# Changing a nanobody against a YdhG-like protein, one residue at a time

The target is a YdhG-like domain-containing protein from Microbacteriaceae.

Target sequence: MPKFDNFTDFYASLAPEQLEHITSLVEWVSTNYPELEPVIAWNQPMFKSGTKYILGFMPTKKHTNLLTVTDTAVTELMPQLTHYKHGTRSIQLPFDWSIDPELFAQVISLRMKEEGLS

Starting nanobody: QVQLQESGGGLVQPGGSLRLSCAASGFNFVLYRMSWVRQAPGKGLEVVSDINEIGSRIYYADSVRGRFTISRDNAKNTLYLQMNSLKPEDTAVYYCAKLDYYRGRYTIHYRGPGTQVTVSS

Co-folded model of the target and the binder:
Amino acid sequence: MPKFDNFTDFYASLAPEQLEHITSLVEWVSTNYPELEPVIAWNQPMFKSGTKYILGFMPTKKHTNLLTVTDTAVTELMPQLTHYKHGTRSIQLPFDWSIDPELFAQVISLRMKEEGLS
Amino acid sequence: QVQLQESGGGLVQPGGSLRLSCAASGFNFVLYRMSWVRQAPGKGLEVVSDINEIGSRIYYADSVRGRFTISRDNAKNTLYLQMNSLKPEDTAVYYCAKLDYYRGRYTIHYRGPGTQVTVSS
């Protein structure tokens, strides 16, 4: 697997449907949460506050995973995730998902609190 | 602060060529789709061309397809428009625009002050 350390090279590696979805998600978070720094880490888009990773996105063939970094966000949000497939630290976002600002707000708020940043 | 500054416009005869540049600063350029839009005298805005974050997906208005080429250099934070075979109908102010994804579509978030292109004999 190629290693990527910048957005241009990471984006160039994606199939068209993956690219369309993940660029819209990265841009949305960047625009609405300008305090979070977008970087490529672990070969995927991640958002930092200072030295702490808050959330990220991992492309797959059929969807984009919203990465919550730790178990806390999924655990706390479980009753509200009935419409999502999810793992312990990930929430599946279908390629045709309409962005739900409330999901992002809840994940980011919980992650910021967990890291002592709010 | 988002800043977009166009340059490269001017007066050119029909059949001529011009290359427009747009210097971008104040935002993470690679994360955003970019566009050239134009406004002819007495007309509304027309989207000339859109380019995605890496240049792998490009749109051209029918009126310019085959004559204009959009490109971007993410290392230099610069958007370009090569305009060949210019016609009097291409006379307009040309604007560089940063697009945002909003409610399922890309819309103009910010545009520069524009550069005048005049095609006349």

All structures and effects on binding described here are computed predictions that only experiments could confirm.

## I54->R

The change I54->R, in CDR2, is expected to reduce affinity sharply relative to the starting nanobody, which serves as the template until a mutant scores above it. I54 rests against target T8, Y11, A12 and L19, whereas the arginine mutant cannot be placed reliably on the target. A long, charged side chain probably suits this largely nonpolar patch poorly.

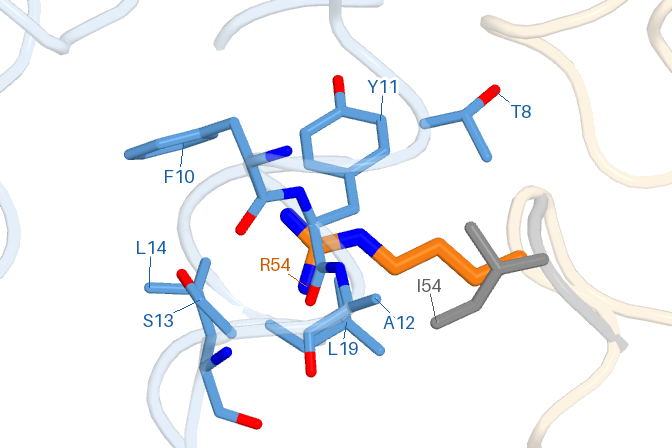
I54->R overlaid on the template's pose near target T8, Y11, A12 and L19, with the old side chain gray, the new one orange and target residues blue. Only one of the repeated predictions is pictured each time, with dashes for its possible hydrogen bonds; the description keeps to bonds found in a majority of the models.

## E53->D

With E53->D, also in CDR2, the mutant scores far below the template. E53 lies against target Y11 and T23, close to the like charge of target E27. Aspartate keeps that charge on a shorter side chain, and no dependable binding mode emerges. It may lose useful reach while retaining the repulsion.

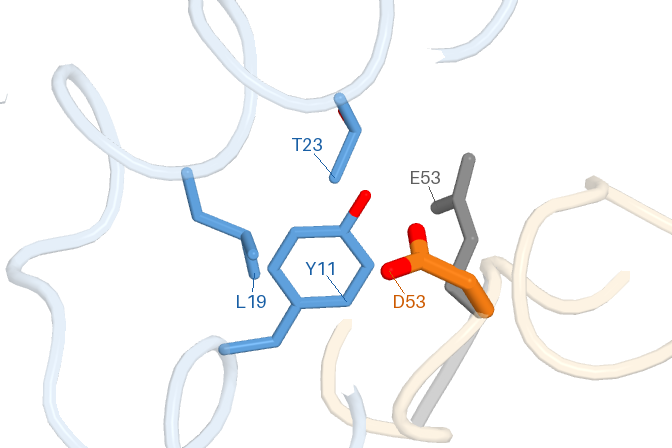
E53->D overlaid on the template's pose, with target Y11, L19 and T23.

## R33->P

In CDR1, R33->P is expected to reduce affinity greatly. R33 forms a salt bridge with target E20, while the proline mutant's position on the target is uncertain. Proline removes both the positive charge and the backbone NH, and it restricts the backbone's shape, so several causes are plausible.

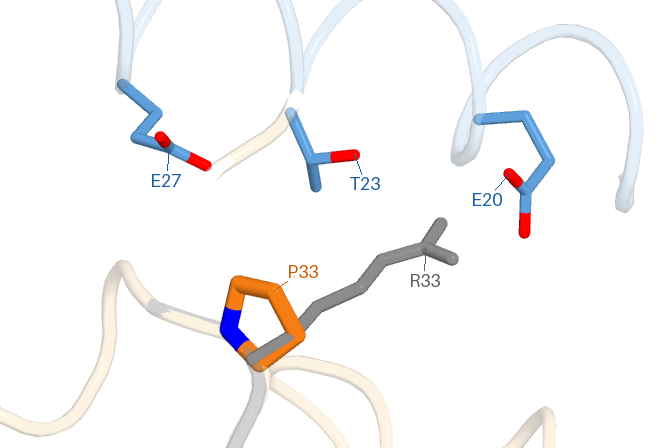
R33->P overlaid on the template's pose, with target E20, T23 and E27.

## E53->H

The E53->H mutant scores far below the template. Histidine removes the negative charge near target E27, but the modelled complex becomes unreliable. Its ring may not fit where the flexible glutamate meets target Y11 and T23.

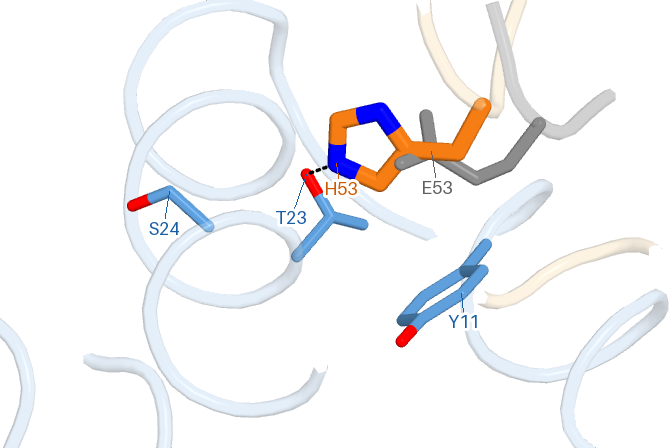
E53->H beside target Y11, T23 and S24.

## E53->I

E53->I is expected to reduce affinity by a wide margin. A hydrophobic residue might seem a good partner for target Y11, yet this mutant finds no convincing placement. The site may need an unbranched stem or a polar tip, and isoleucine offers neither.

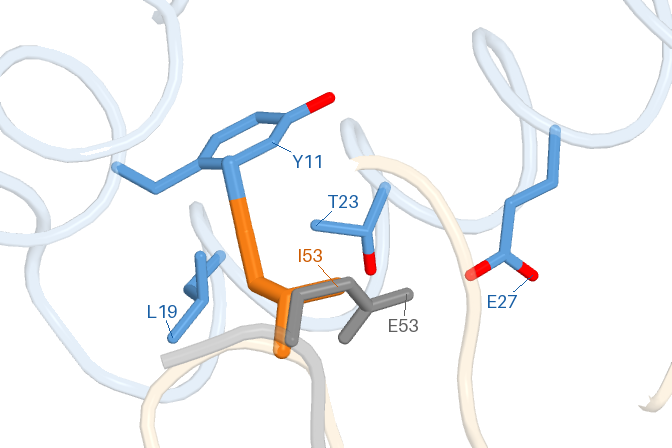
E53->I beside target Y11, L19, T23 and E27.

## I54->Q

I54->Q gives a mutant that scores far below the template. Isoleucine's contacts with target T8, Y11, A12 and L19 give way to an uncertain binding mode. Since neutral glutamine fails as arginine does, the loss of a compact hydrophobic side chain is a likelier cause than charge alone.

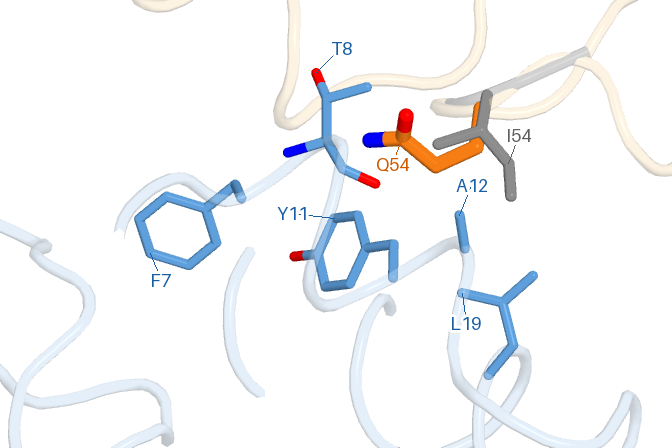
I54->Q overlaid on the template's pose, with target F7, T8, Y11, A12 and L19.

## E53->Q

E53->Q is expected to enhance affinity, and this mutant becomes the template. Q53 keeps the contacts with target Y11 and T23 without placing a negative charge near target E27. The gain comes even though binder Y101 loses its contact with target S24 and its backbone hydrogen bond to target E27.

Of the four replacements at this position, only glutamine removes the charge while preserving glutamate's length and shape, which probably explains the difference.

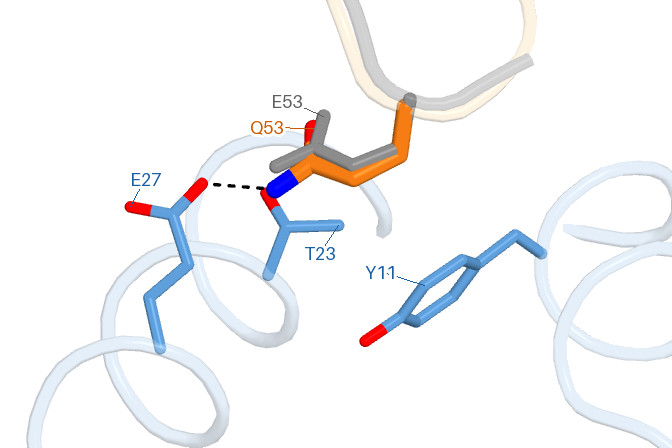
E53->Q beside target Y11, T23 and E27.

## R105->G

The CDR3 change R105->G scores above the template and is carried forward with Q53. Neither arginine nor glycine makes a lasting contact with the target here. Elsewhere, binder Y32 loses its hydrogen bonding to target T31, as does framework residue N74 to target T8. The contacts do not explain the gain, though glycine might let the loop adopt a more suitable shape.

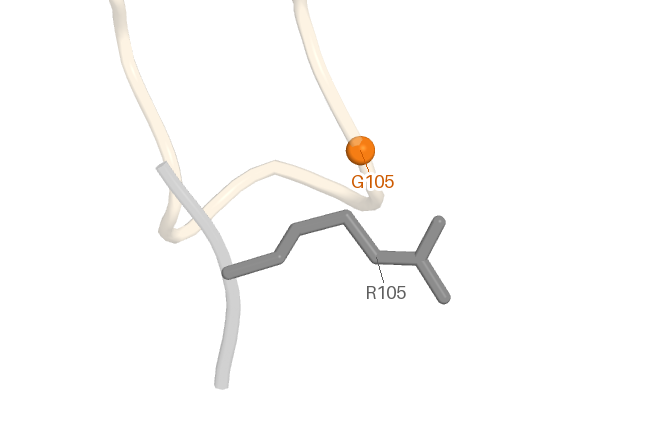
R105->G with the previous binder overlaid on the new pose, and no target residue near enough to draw.

## N52->M

N52->M, in CDR2, is expected to reduce affinity substantially. N52 only grazes target L19, whereas methionine lies against target E20. Binder I54 gains contact with target A12, and binder Y32 loses a hydrogen bond to target S30. Added contact is not necessarily helpful: a longer, nonpolar side chain may shield the acidic E20 from water without offering it a partner.

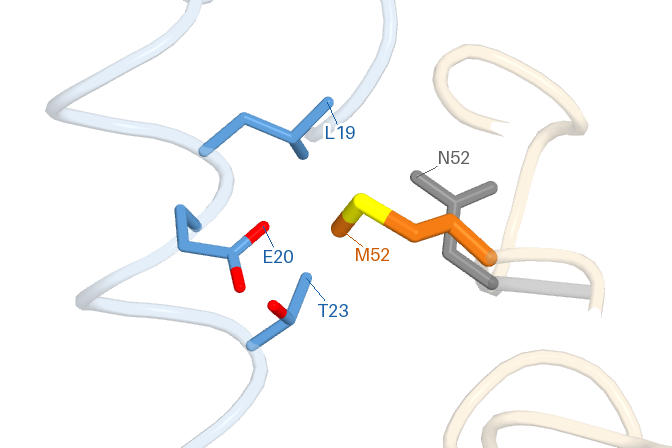
N52->M beside target L19, E20 and T23.

## V30->I

The V30->I mutant, altered in CDR1, scores below the template. Valine touches target F7 and T8; isoleucine keeps F7 but trades T8 for Y11. The hydrogen bond from binder Y32 to target S30 also disappears, suggesting that the extra bulk nudges the loop out of position.

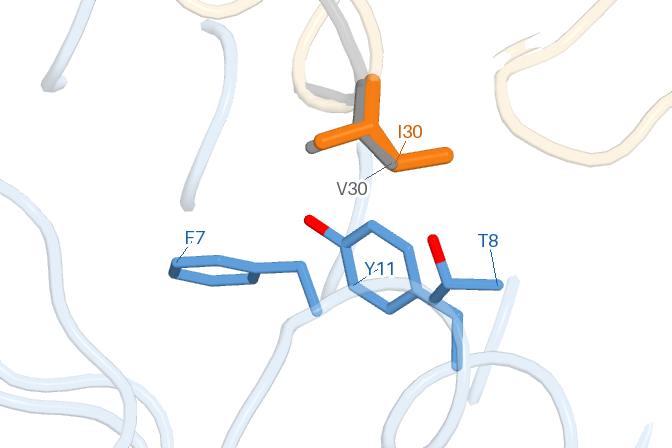
V30->I beside target F7, T8 and Y11.

## S56->W

In CDR2, S56->W is expected to reduce affinity. Serine makes only glancing contact with target L19, while tryptophan settles against target A12 and L19. These added contacts do not account for the loss, though the large ring may be costly to accommodate.

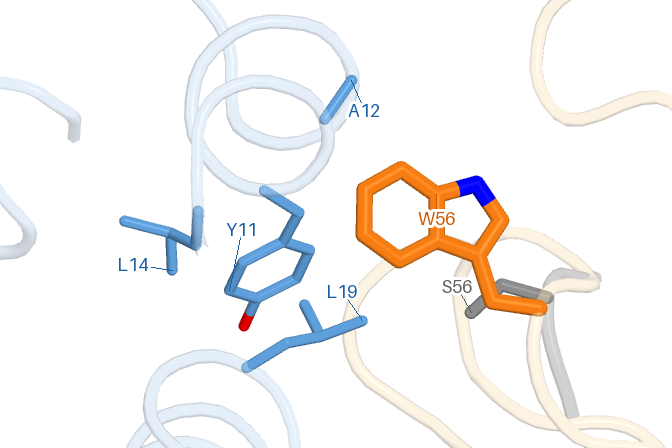
S56->W beside target Y11, A12, L14 and L19.

## R57->D

Reversing a CDR2 charge with R57->D yields a mutant that scores below the template. R57 lies along target E20 and forms a salt bridge with it, whereas aspartate has no persistent target contact. Binder R33 also loses the salt bridge it makes with target E27 in this template. Positive charge appears to suit this acidic stretch better.

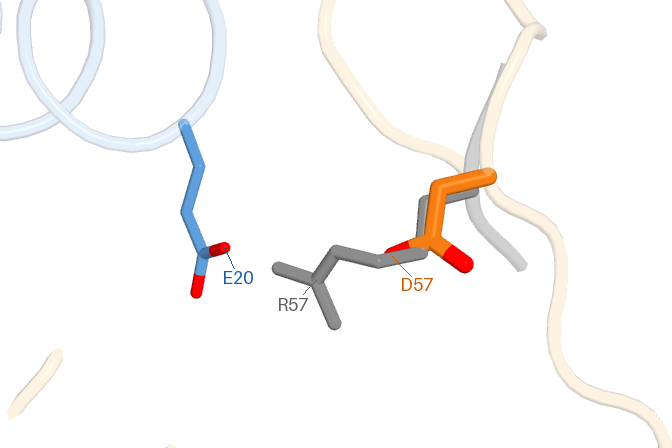
R57->D with target E20.

## L31->V

L31->V, in CDR1, is expected to enhance affinity and joins Q53 and G105 in the template. The smaller valine keeps leucine's contacts with target F7, V26 and P38. Binder N28 now touches target P38 and hydrogen bonds to its backbone. Binder Y32 exchanges a hydrogen bond to target S30 for packing against it, and binder V30 loses contact with target T8.

A shorter hydrophobic side chain may let the loop sit more snugly, so that the benefit appears at neighbouring residues.

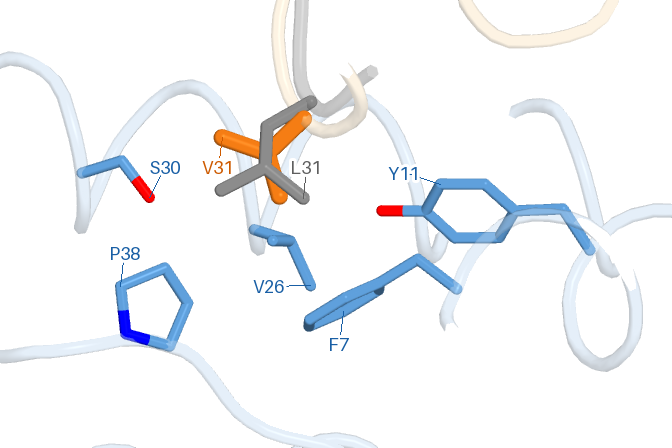
L31->V beside target F7, Y11, V26, S30 and P38.

## R33->Y

The R33->Y mutant scores far below the new template. Tyrosine preserves the backbone hydrogen bond to target E27 but cannot replace arginine's salt bridge to it. A new hydrogen bond from binder Q53 to target E27 does not make up the difference. Together with the proline result, this suggests that positive charge matters at binder position 33.

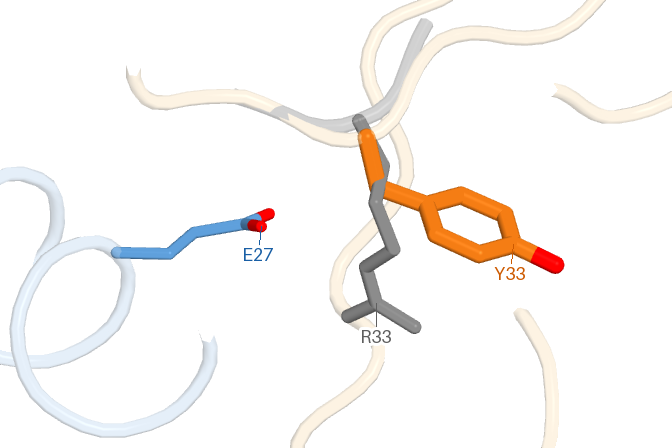
R33->Y with target E27.

## D100->G

D100->G, in CDR3, scores about level with the template and is not carried forward. Both residues merely brush target T31. Binder V30 gains contact with target T8, binder Y101 reaches target S24, and binder Q53 hydrogen bonds to target E27. Meanwhile, binder N28 loses its packing against target P38, and binder K98 its hydrogen bond to target T31. These shifts may roughly cancel.

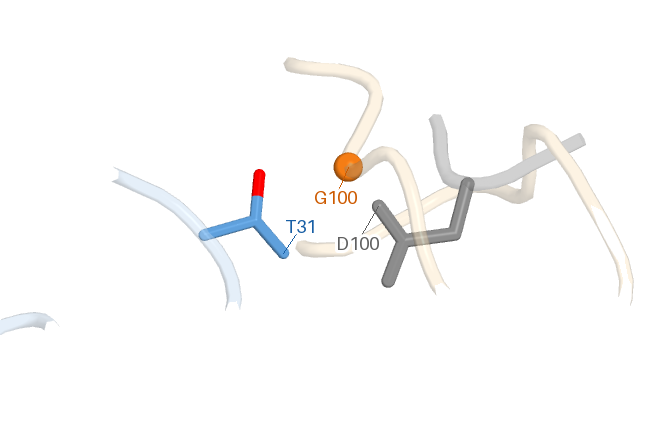
D100->G with target T31.

## V31->F

V31->F is expected to reduce affinity severely. Phenylalanine retains contact with target F7, V26 and P38 and adds S30. Binder V30 also reaches target Y11, binder Y32 hydrogen bonds to target T31, and binder R33 gains a salt bridge with target E20.

However, binder N28 loses both its packing and its hydrogen bond at target P38, and binder Y32 loses its hydrogen bond to the backbone of target S30. The ring probably props the loop away from the target, consistent with valine scoring above leucine and far above phenylalanine.

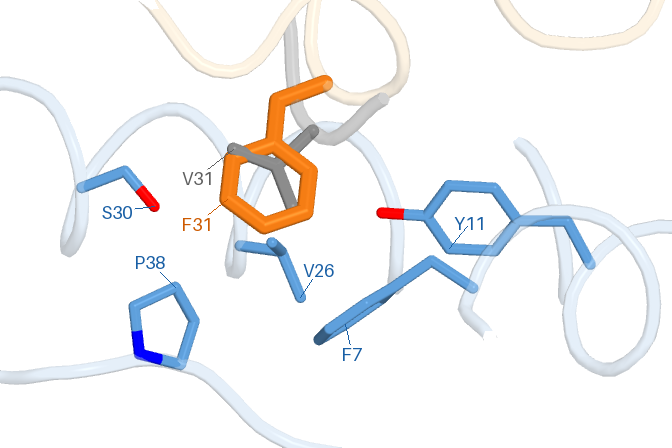
V31->F beside target F7, Y11, V26, S30 and P38.

## L31->V + E53->Q + R105->G

The best design combines L31->V + E53->Q + R105->G. It scores far above the starting nanobody, and its interface is predicted with confidence.

Final sequence: QVQLQESGGGLVQPGGSLRLSCAASGFNFVVYRMSWVRQAPGKGLEVVSDINQIGSRIYYADSVRGRFTISRDNAKNTLYLQMNSLKPEDTAVYYCAKLDYYRGGYTIHYRGPGTQVTVSS

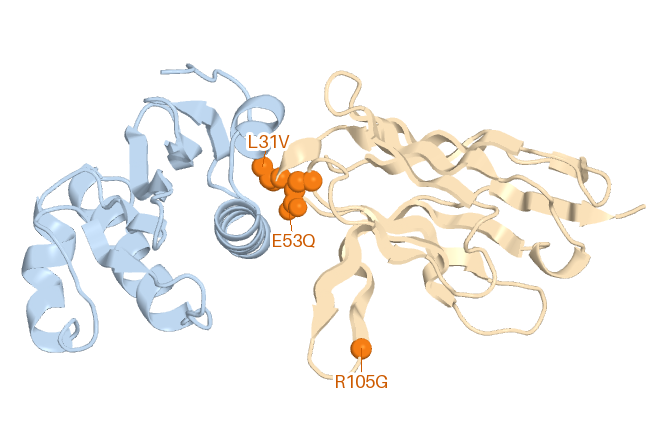
The whole final complex, with the target pale blue, the binder pale orange and the changes L31->V + E53->Q + R105->G as orange spheres.

## What the predictions favor for this target

The predictions favor a binder that covers a mostly helical surface with CDR1 and CDR2. Compact hydrophobic side chains suit its nonpolar part: binder V30 meets target F7, binder V31 meets target F7, V26 and P38, and binder I54 meets target Y11 and L19.

Near the acidic residues, the models favor arginine at binder position 33, paired with target E27, and neutral glutamine at position 53, against target Y11 and T23. Arginine is also preferred to aspartate at binder position 57, although its salt bridge is not among the final contacts. Glycine is favored over arginine at position 105 for reasons that remain unclear.

Supporting contacts run from binder N28 to target P38, binder Y32 to target E27 and S30, binder N74 to target T8, and binder K98 and H109 to target T31.

On the binder, the predictions argue against extra bulk at positions 30, 31, 52 and 56, polar replacements at 54, loss of positive charge at 33, and a negative charge or a different side-chain shape at 53.